# Editing a minibinder against carbon monoxide dehydrogenase subunit G

The starting design is a 67-residue minibinder with two helices, and modelling finds no settled way for it to sit on its target, subunit G of carbon monoxide dehydrogenase from Brevibacterium. All the complexes described here are modelled, and the binding outcomes drawn from them are predictions, not measurements.

Target sequence, which may be one domain of the protein: MKSFTLTGASALSPARLRTGLLDPTTWRGQDGVIESTADDALTVSFPLGTQSVPDSLSRFVPADAVLRMEVHTAAEAPVGSPQTAGLRVTVPGAPVMVRVELIAHPTAPAADPADAAEGVGSTLRAHTEIESSVPLFGPVVESALEPVVRSQLTEKFDELADLG

Starting binder: RRSRRRNRELLIEAFKKVTKKIKEYFEEDGDVDDEDIEDKILRALYAVYAVEKAVDAIADFFFRGRK

Backbone model:
């Protein structure tokens, strides 16, 4: 298992981040199919396109291949308190799992109600775990994947900061 | 757009690194000499591609409010 932690910032408050993660429209806009919803959880599947799949991998991609993502959040945190959420990503038939544990801290305590109403943002901490069960080579696969996943998440967190 | 192309290049580099490490494990003359092991590695590399899709989905959630 390989793991790393990233930090970032967002203009979205912890409450807005939670709401967005649990909102089916967030995921349907990316061709996600909602499999289930609950007060603090959502499961979505994304069809995996074969457009960019190298020919050597095409025989391993089922016609209906999907990525499954389970979103779990803590109950809605009080104003001024951190919000936690977890994302678990799997692909049926693939020996890899990715977990992301998010903690969103409000960046401005409500010292001034007018400022709090305009845009409390978040400081984000993401602990990411990559696990592969490939026999003999699980650690090699995990080590090769870690820079890719780290780079992708870092870039996305930087893009979040720019949205603020 | 440009960032997704760069991430695909990193993924291709990951594929090459995994393949190279496997060949080194079986010495320089060895292709992956066990088809079951090769199939598991290729399935793991396919899962790497799928993780990129998951990361893109998370990021696109945060971009929707801007356009």
């Amino acid at each position: 298992m390989k793991s790393f932690t990233l930090t970032g910032a967002s203009a979205l408050s912890p409450a807005r981040l939670r709401t967005g993660l649990l909102d089916p429209t967030t995921w349907r806009g990316q061709d996600g199919v909602i499999e289930s919803t609950a007060d603090d959880a959502l499961t979505v599947s994304f069809p995996l396109g074969t457009q960019s799949v190298p020919d050597s991998l095409s025989r391993f991609v089922p016609a209906d291949a999907v990525l499954r993502m389970e979103v779990h959040t803590a109950a809605e945190a009080p104003v001024g308190s951190p919000q936690t959420a977890g994302l678990r990503v799997t692909v049926p038939g693939a020996p890899v799992m990715v977990r992301v544990e998010l903690i969103a801290h409000p960046t401005a305590p409500a010292a001034d109600p007018a400022d709090a109403a305009e845009g409390v943002g978040s400081t984000l901490r993401a602990h990411t775990e990559i696990e592969s069960s490939v026999p003999l080579f699980g650690p090699v696969v995990e080590s090769a994947l870690e820079p890719v996943v780290r780079s992708q998440l870092t870039e996305k967190f930087d893009e979040l900061a720019d949205l603020g | 757009r440009r960032s997704r192309r760069r991430n695909r290049e990193l993924l291709i580099e990951a594929f090459k690194k995994v393949t190279k490490k496997i060949k080194e494990y079986f010495e320089e003359d060895g292709d992956v000499d066990d088809e079951d092991i090769e199939d598991k590695i290729l399935r793991a590399l396919y899962a790497v591609y799928a993780v990129e899709k998951a990361v893109d989905a998370i990021a696109d959630f945060f971009f929707r409010g801007r356009k």

Each mutant is made from, and compared with, the current lead, meaning the top-ranked design so far. At first this is the starting design. Edited residues always belong to the binder.

## Val18 to Phe and Asp60 to Leu

The first mutant changes Val18 to Phe in helix 1 and Asp60 to Leu in helix 2. With the binder unplaced, neither original residue has known partners. The mutant ranks lower than the start. Its placement is also uncertain, so all we learn is that this added hydrophobic surface does not by itself create an interface.

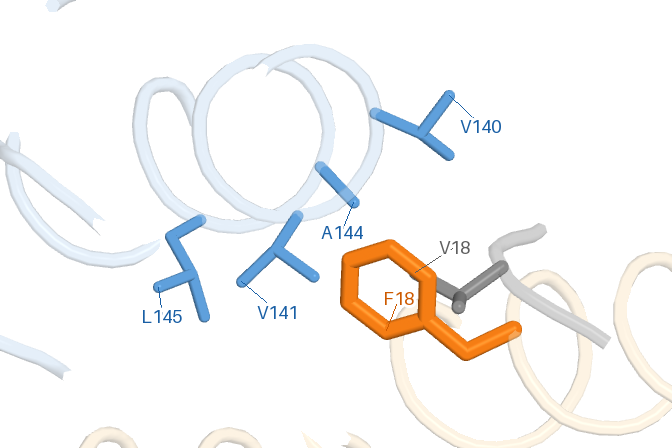
Val18 to Phe, with the old side chain gray, the new one orange, and target Val140, Val141, Ala144 and Leu145 blue. Only one of the repeated predictions is pictured each time, with dashes for its possible hydrogen bonds; the discussion ignores those that don't recur across predictions.

## Lys40 to Phe and Glu52 to Arg

In helix 2, Lys40 to Phe replaces a charge with an aromatic ring, and Glu52 to Arg reverses a charge. Computed binding stays about level, and the start remains the current lead. There are no reliable contacts to interpret, before or after.

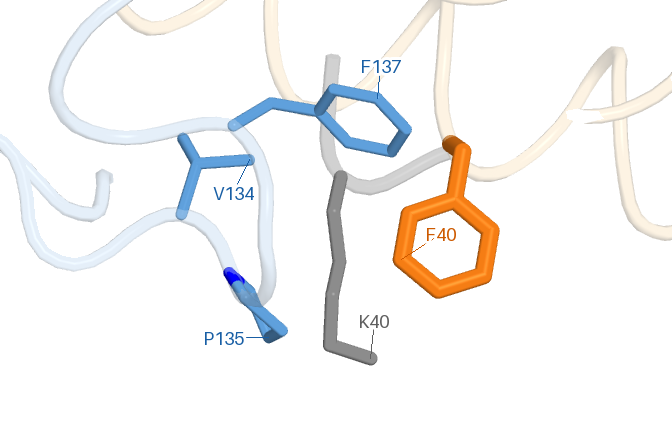
Lys40 to Phe, shown with target Val134, Pro135 and Phe137.

## Ala14 to Phe and Ala54 to Leu

Ala14 to Phe and Ala54 to Leu enlarge a small side chain on each helix. The modelled interaction gets weaker. The binder still has no definite seat, and the loss cannot be assigned to either edit.

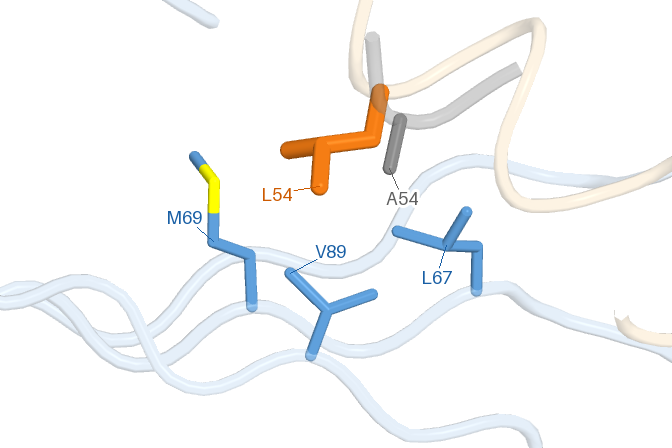
Ala54 to Leu, with target Leu67, Met69 and Val89.

## Lys21 to Val

Lys21 to Val trades a long, charged side chain in helix 1 for a short, branched one. Computed binding goes down. No contacts explain this, although valine's poor fit to helical backbones may contribute.

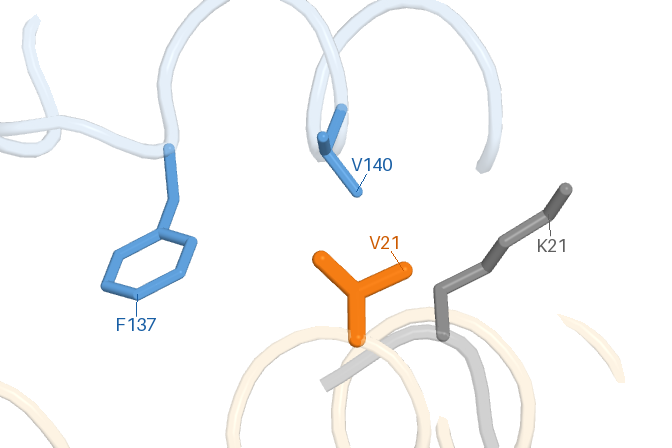
Lys21 to Val, alongside target Phe137 and Val140.

## Val48 to Trp and Val51 to Met

Val48 to Trp and Val51 to Met add bulk about one turn apart on helix 2. The pair ranks below the start. Crowding is conceivable, but without a dependable placement it is only a guess.

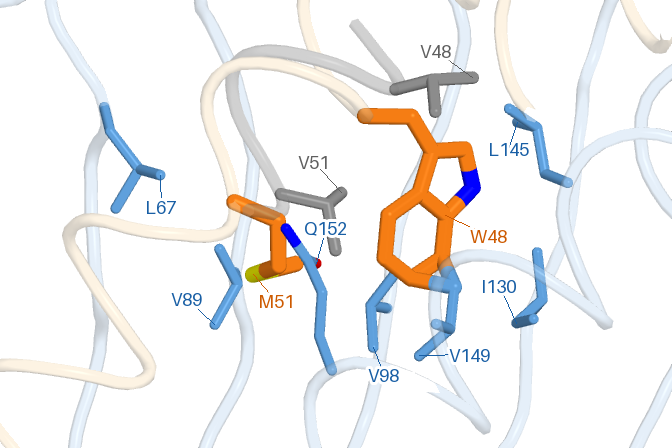
Val48 to Trp and Val51 to Met, with target residues including Val98, Ile130, Leu145 and Val149.

## Val48 to Ala

Val48 to Ala trims this side chain to a methyl group. The ranking hardly moves, and the edit is not kept. The binder remains unplaced, so valine's extra bulk seems to matter little in this background.

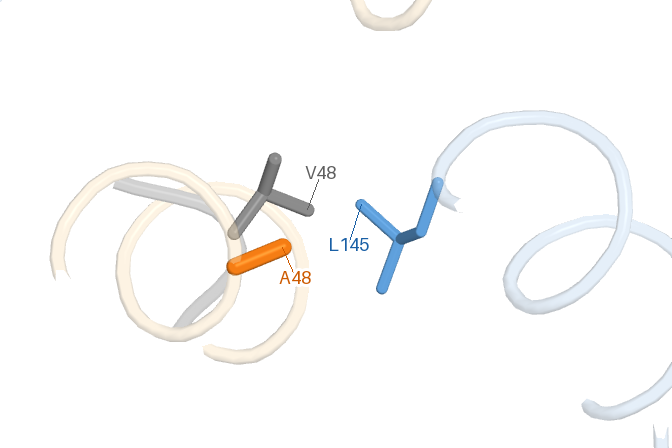
Val48 to Ala, with target Leu145.

## Arg43 to Gln and Ala47 to Arg

Together, Arg43 to Gln and Ala47 to Arg move a positive charge one turn along helix 2. The result is a weaker modelled interaction. Neither design settles on the target, which leaves the cause open.

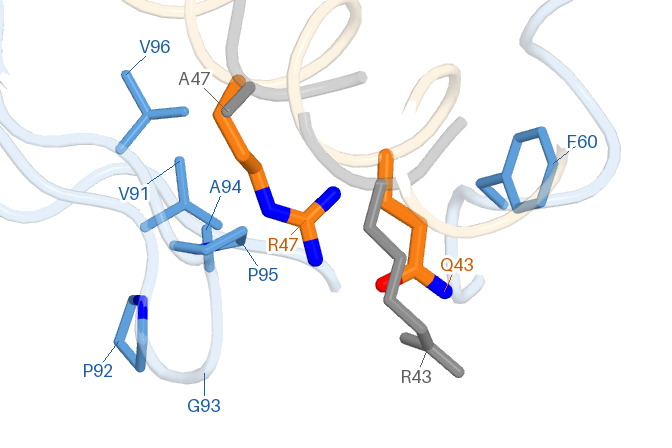
Arg43 to Gln and Ala47 to Arg, with target Phe60 and the stretch from Val91 to Val96.

## Tyr49 to Asn

Tyr49 to Asn replaces a large aromatic side chain in helix 2 with a small amide. Computed binding is essentially unchanged, and tyrosine stays. A neutral result in an unplaced binder says little about what the residue could do in a formed interface.

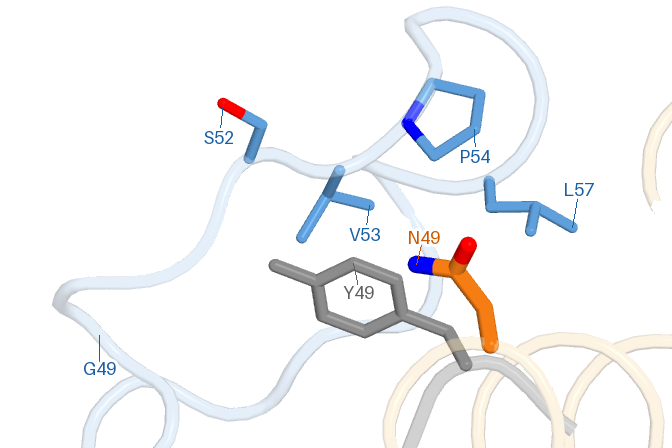
Tyr49 to Asn, with target Gly49, Ser52, Val53, Pro54 and Leu57.

## Val51 to Thr

Val51 to Thr keeps the branched shape but exchanges a methyl for a hydroxyl, at a position with no assignable contacts. This mutant ranks higher and becomes the current lead.

The binder now takes a definite position, with Thr51 against target Val98 and Leu145. As the only edit, it earns the credit. Compact size may suit the site, which would fit the lower rank of the mutant containing Met51. Valine is just as compact, however, and no hydrogen bond from Thr51 to the target appears, so the contacts do not explain why the hydroxyl helps.

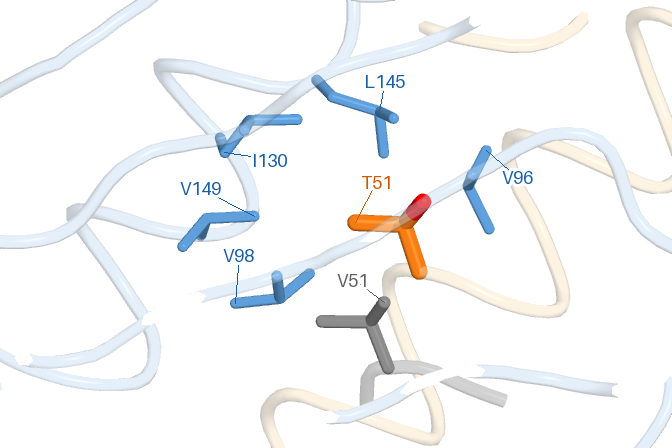
Val51 to Thr, among target Val96, Val98, Ile130, Leu145 and Val149.

## Phe15 to Trp and Phe63 to Arg

This mutant combines Phe15 to Trp with Phe63 to Arg. In the current lead, Phe15 rests on target Pro54 and Leu57, while Phe63 meets target Glu159, Leu160 and Leu163. Computed binding goes down, and the binder loses its defined placement. Arginine may be a poor substitute for a ring lying against leucines, or tryptophan may be too large for its site. The pair does not separate these possibilities.

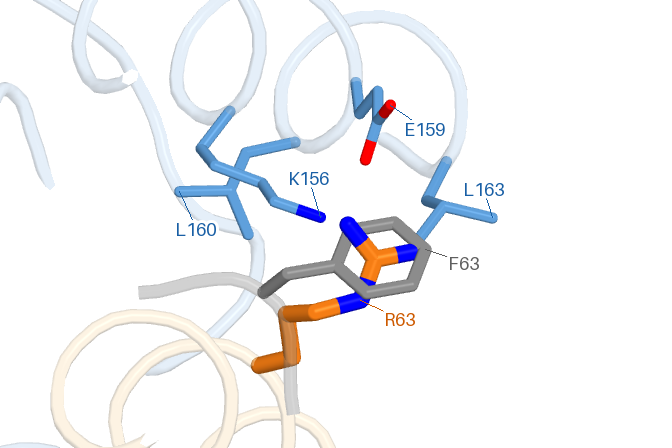
Phe63 to Arg, laid onto the earlier design's pose, with target Lys156, Glu159, Leu160 and Leu163.

## Asn7 to Thr and Ala57 to Lys

Asn7 to Thr alters a residue touching target Gln152, and Ala57 to Lys lengthens one touching target Phe46. The modelled interaction gets stronger, so both edits join Thr51 in the current lead.

Thr7 keeps the contact with target Gln152 and hydrogen bonds to target Ser151. Lys57 lies against target Phe46 and Leu67 and hydrogen bonds to the backbone of target Gln30. Elsewhere, the backbone of binder Glu52 gains a hydrogen bond to target Gln152, while binder Glu38 loses its salt bridge to target Arg59. Lysine plausibly suits its site by offering a hydrocarbon stem with a polar tip, but either edit could be responsible for the gain.

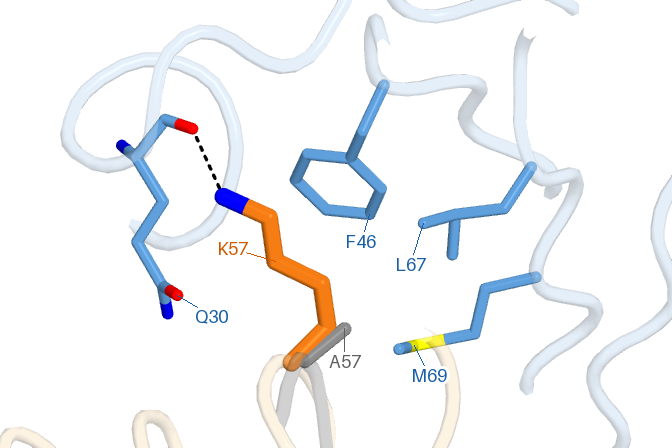
Ala57 to Lys, with target Gln30, Phe46, Leu67 and Met69.

## Lys57 to Glu

Lys57 to Glu reverses the charge of the side chain that reaches target Phe46, Leu67 and the Gln30 backbone. The mutant ranks lower, and lysine is retained.

Glu57 touches target Gln30 and Phe46, but lacks the hydrogen bond and the contact with target Leu67. Binder Glu52 also loses its hydrogen bonds to target Gln152. Glutamate is shorter than lysine and its charged side chain cannot donate a hydrogen bond, which probably makes it a poorer match.

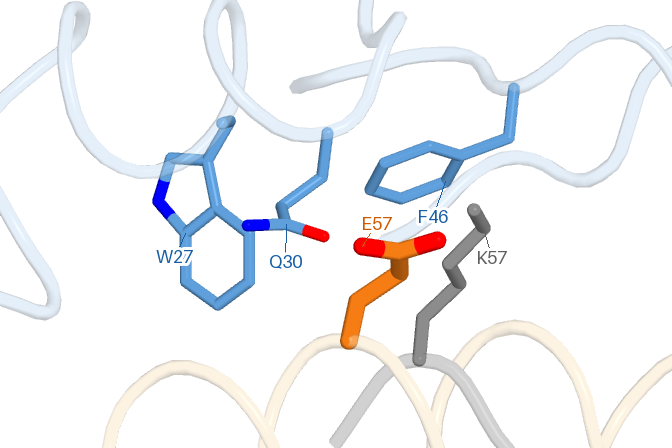
Lys57 to Glu, with the old binder laid onto the new pose beside target Trp27, Gln30 and Phe46.

## Leu42 to His and Ala59 to Leu

Leu42 to His changes a residue lying on target Phe60, and Ala59 to Leu enlarges one that touches target Lys156. Computed binding goes up sharply, and both edits are carried into the current lead.

His42 stays on target Phe60, whereas Leu59 now reaches target Leu6, Gln152 and Leu153 as well as Lys156. The backbone of binder Thr7 gains a hydrogen bond to target Glu155, and binder Val18 and Arg43 pick up target Val140 and Pro95, respectively. Binder Tyr25 and Val55 give up some packing. The likeliest reading is that leucine fills space between a target strand and helix that alanine leaves open, although no mutant separates its effect from that of His42.

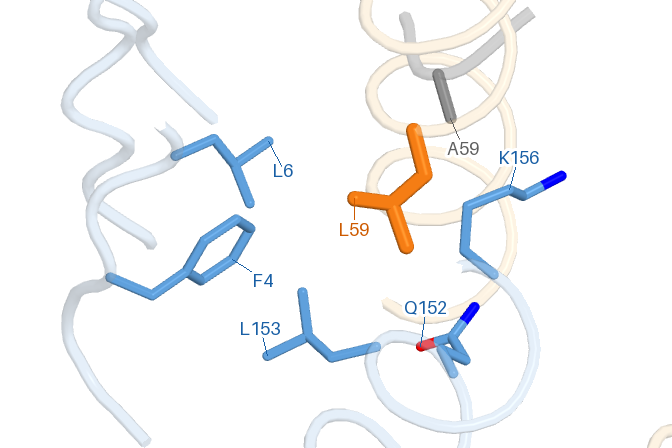
Ala59 to Leu, among target Phe4, Leu6, Gln152, Leu153 and Lys156.

## Phe61 to Met and Lys67 to Asn

Phe61 to Met removes a ring nestled among target Leu21, Trp27, Leu87 and Leu102. Lys67 to Asn changes the binder's terminal residue, which has no lasting partner. The modelled interaction weakens, and neither edit is kept.

Met61 touches target Thr26 and Trp27 but none of those leucines, and Asn67 stays free. Lost hydrophobic packing at position 61 is the more plausible cause, though the edits are only tested together.

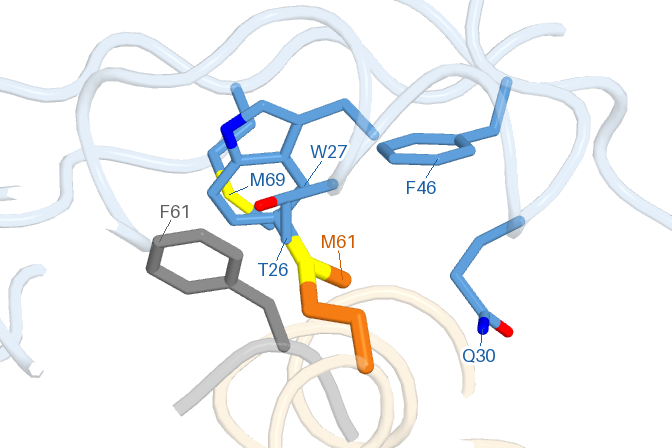
Phe61 to Met, with the old binder laid onto the new pose near target Thr26, Trp27, Gln30, Phe46 and Met69.

## Val55 to Phe

Val55 to Phe puts a large ring where valine meets target Val149 and Gln152. This mutant ranks far below the current lead.

Phe55 reaches target Phe4, Val98, Thr128, Ile130 and Val149, but helix 1 loses ground. Binder Leu10 leaves target Val148, binder Phe15 leaves target Pro54, and the Thr7 backbone no longer bonds to target Glu155. The ring may shift the binder out of its fit, so that richer contacts at one position come at a cost to the whole interface.

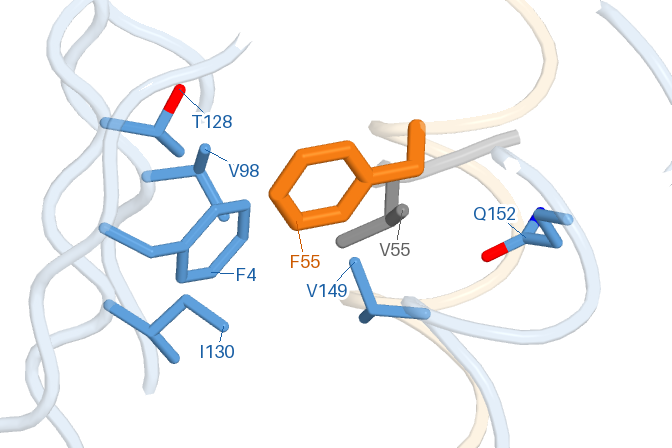
Val55 to Phe, with target Phe4, Val98, Thr128, Ile130, Val149 and Gln152.

## Asp39 to Ala

Asp39 to Ala removes a helix 2 charge that makes no persistent contact with the target. Computed binding holds about steady, and the current lead stands. Ala39 finds no partner either, consistent with a position outside the interface.

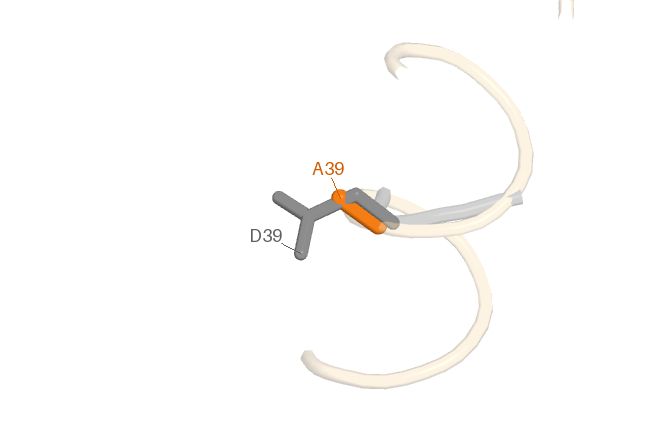
Asp39 to Ala, with no target residue near enough to draw.

## Ile41 to Val

Ile41 to Val shortens a helix 2 side chain by one carbon, at a position with no regular target partner. The modelled interaction gets much weaker, so isoleucine stays.

Val41 does not engage the target either, yet binder Thr7 loses its hydrogen bonds to target Glu155, and binder Arg43 leaves target Pro95. Direct contacts at position 41 cannot explain the drop. Isoleucine may instead support the binder's own fold and so position other residues.

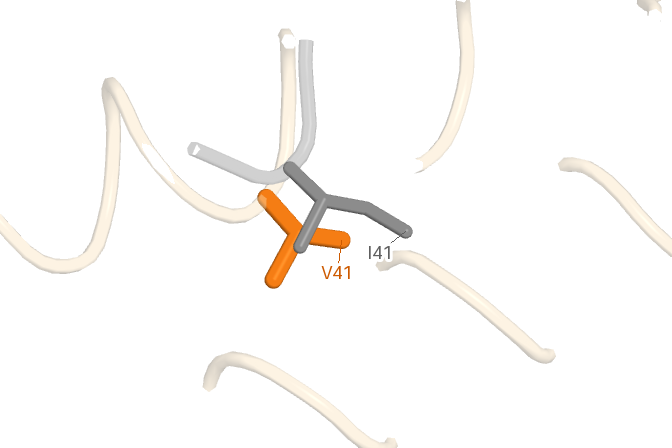
Ile41 to Val, with no target residue within drawing range.

## The final design

The best design overall ranks far above the start and has a confidently predicted interface. It carries Asn7 to Thr, Leu42 to His, Val51 to Thr, Ala57 to Lys and Ala59 to Leu.

Final binder: RRSRRRTRELLIEAFKKVTKKIKEYFEEDGDVDDEDIEDKIHRALYAVYATEKAVDKILDFFFRGRK

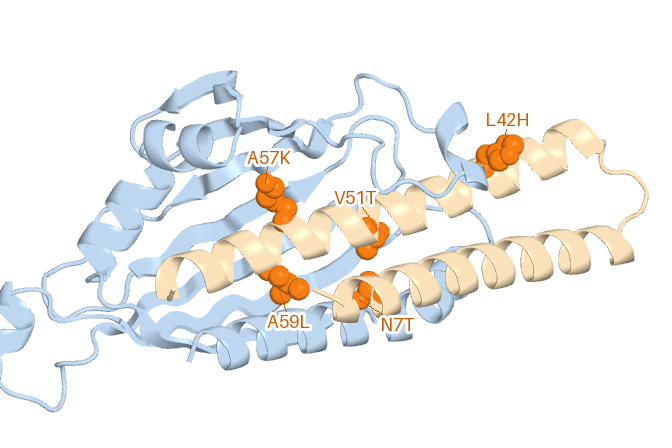
The whole final complex, with the target pale blue, the binder pale orange, and side chains that differ from the start as orange spheres.

## What this target wants from a binder

The predictions favor a long, mostly hydrophobic face on helix 2. Near its end, aromatic rings suit binder positions 61 to 63: Phe61 sits by target Trp27 and nearby leucines, Phe62 on the target's strands, and Phe63 against target Leu6, Lys156 and Leu160. Leucine appears to suit position 59, between target Leu6 and Leu153. The middle of the helix does better with compact side chains, threonine at 51 and valine at 55. Further back, binder Tyr46 and Tyr49 cover target loops, and His42 meets target Phe60.

Helix 1 extends the nonpolar surface, with Phe15 on target Pro54 and Leu57, and Ile22, Tyr25 and Phe26 around target Phe137. Polar links complete the interface: binder Thr7 to target Ser151 and Glu155, binder Glu52 to target Gln152, and a salt bridge from binder Asp60 to target Lys156. Position 57 favors lysine over glutamate, perhaps for its long stem, since its hydrogen bond to target Gln30 is absent from the final model.

The predictions argue against a bulky ring at binder position 55 and glutamate at 57. Less certainly, because those edits come in pairs, they discourage replacing Phe15, Phe61 or Phe63. They also favor keeping Ile41, where a small trim sharply lowers computed binding even though the residue has no steady partner on the target.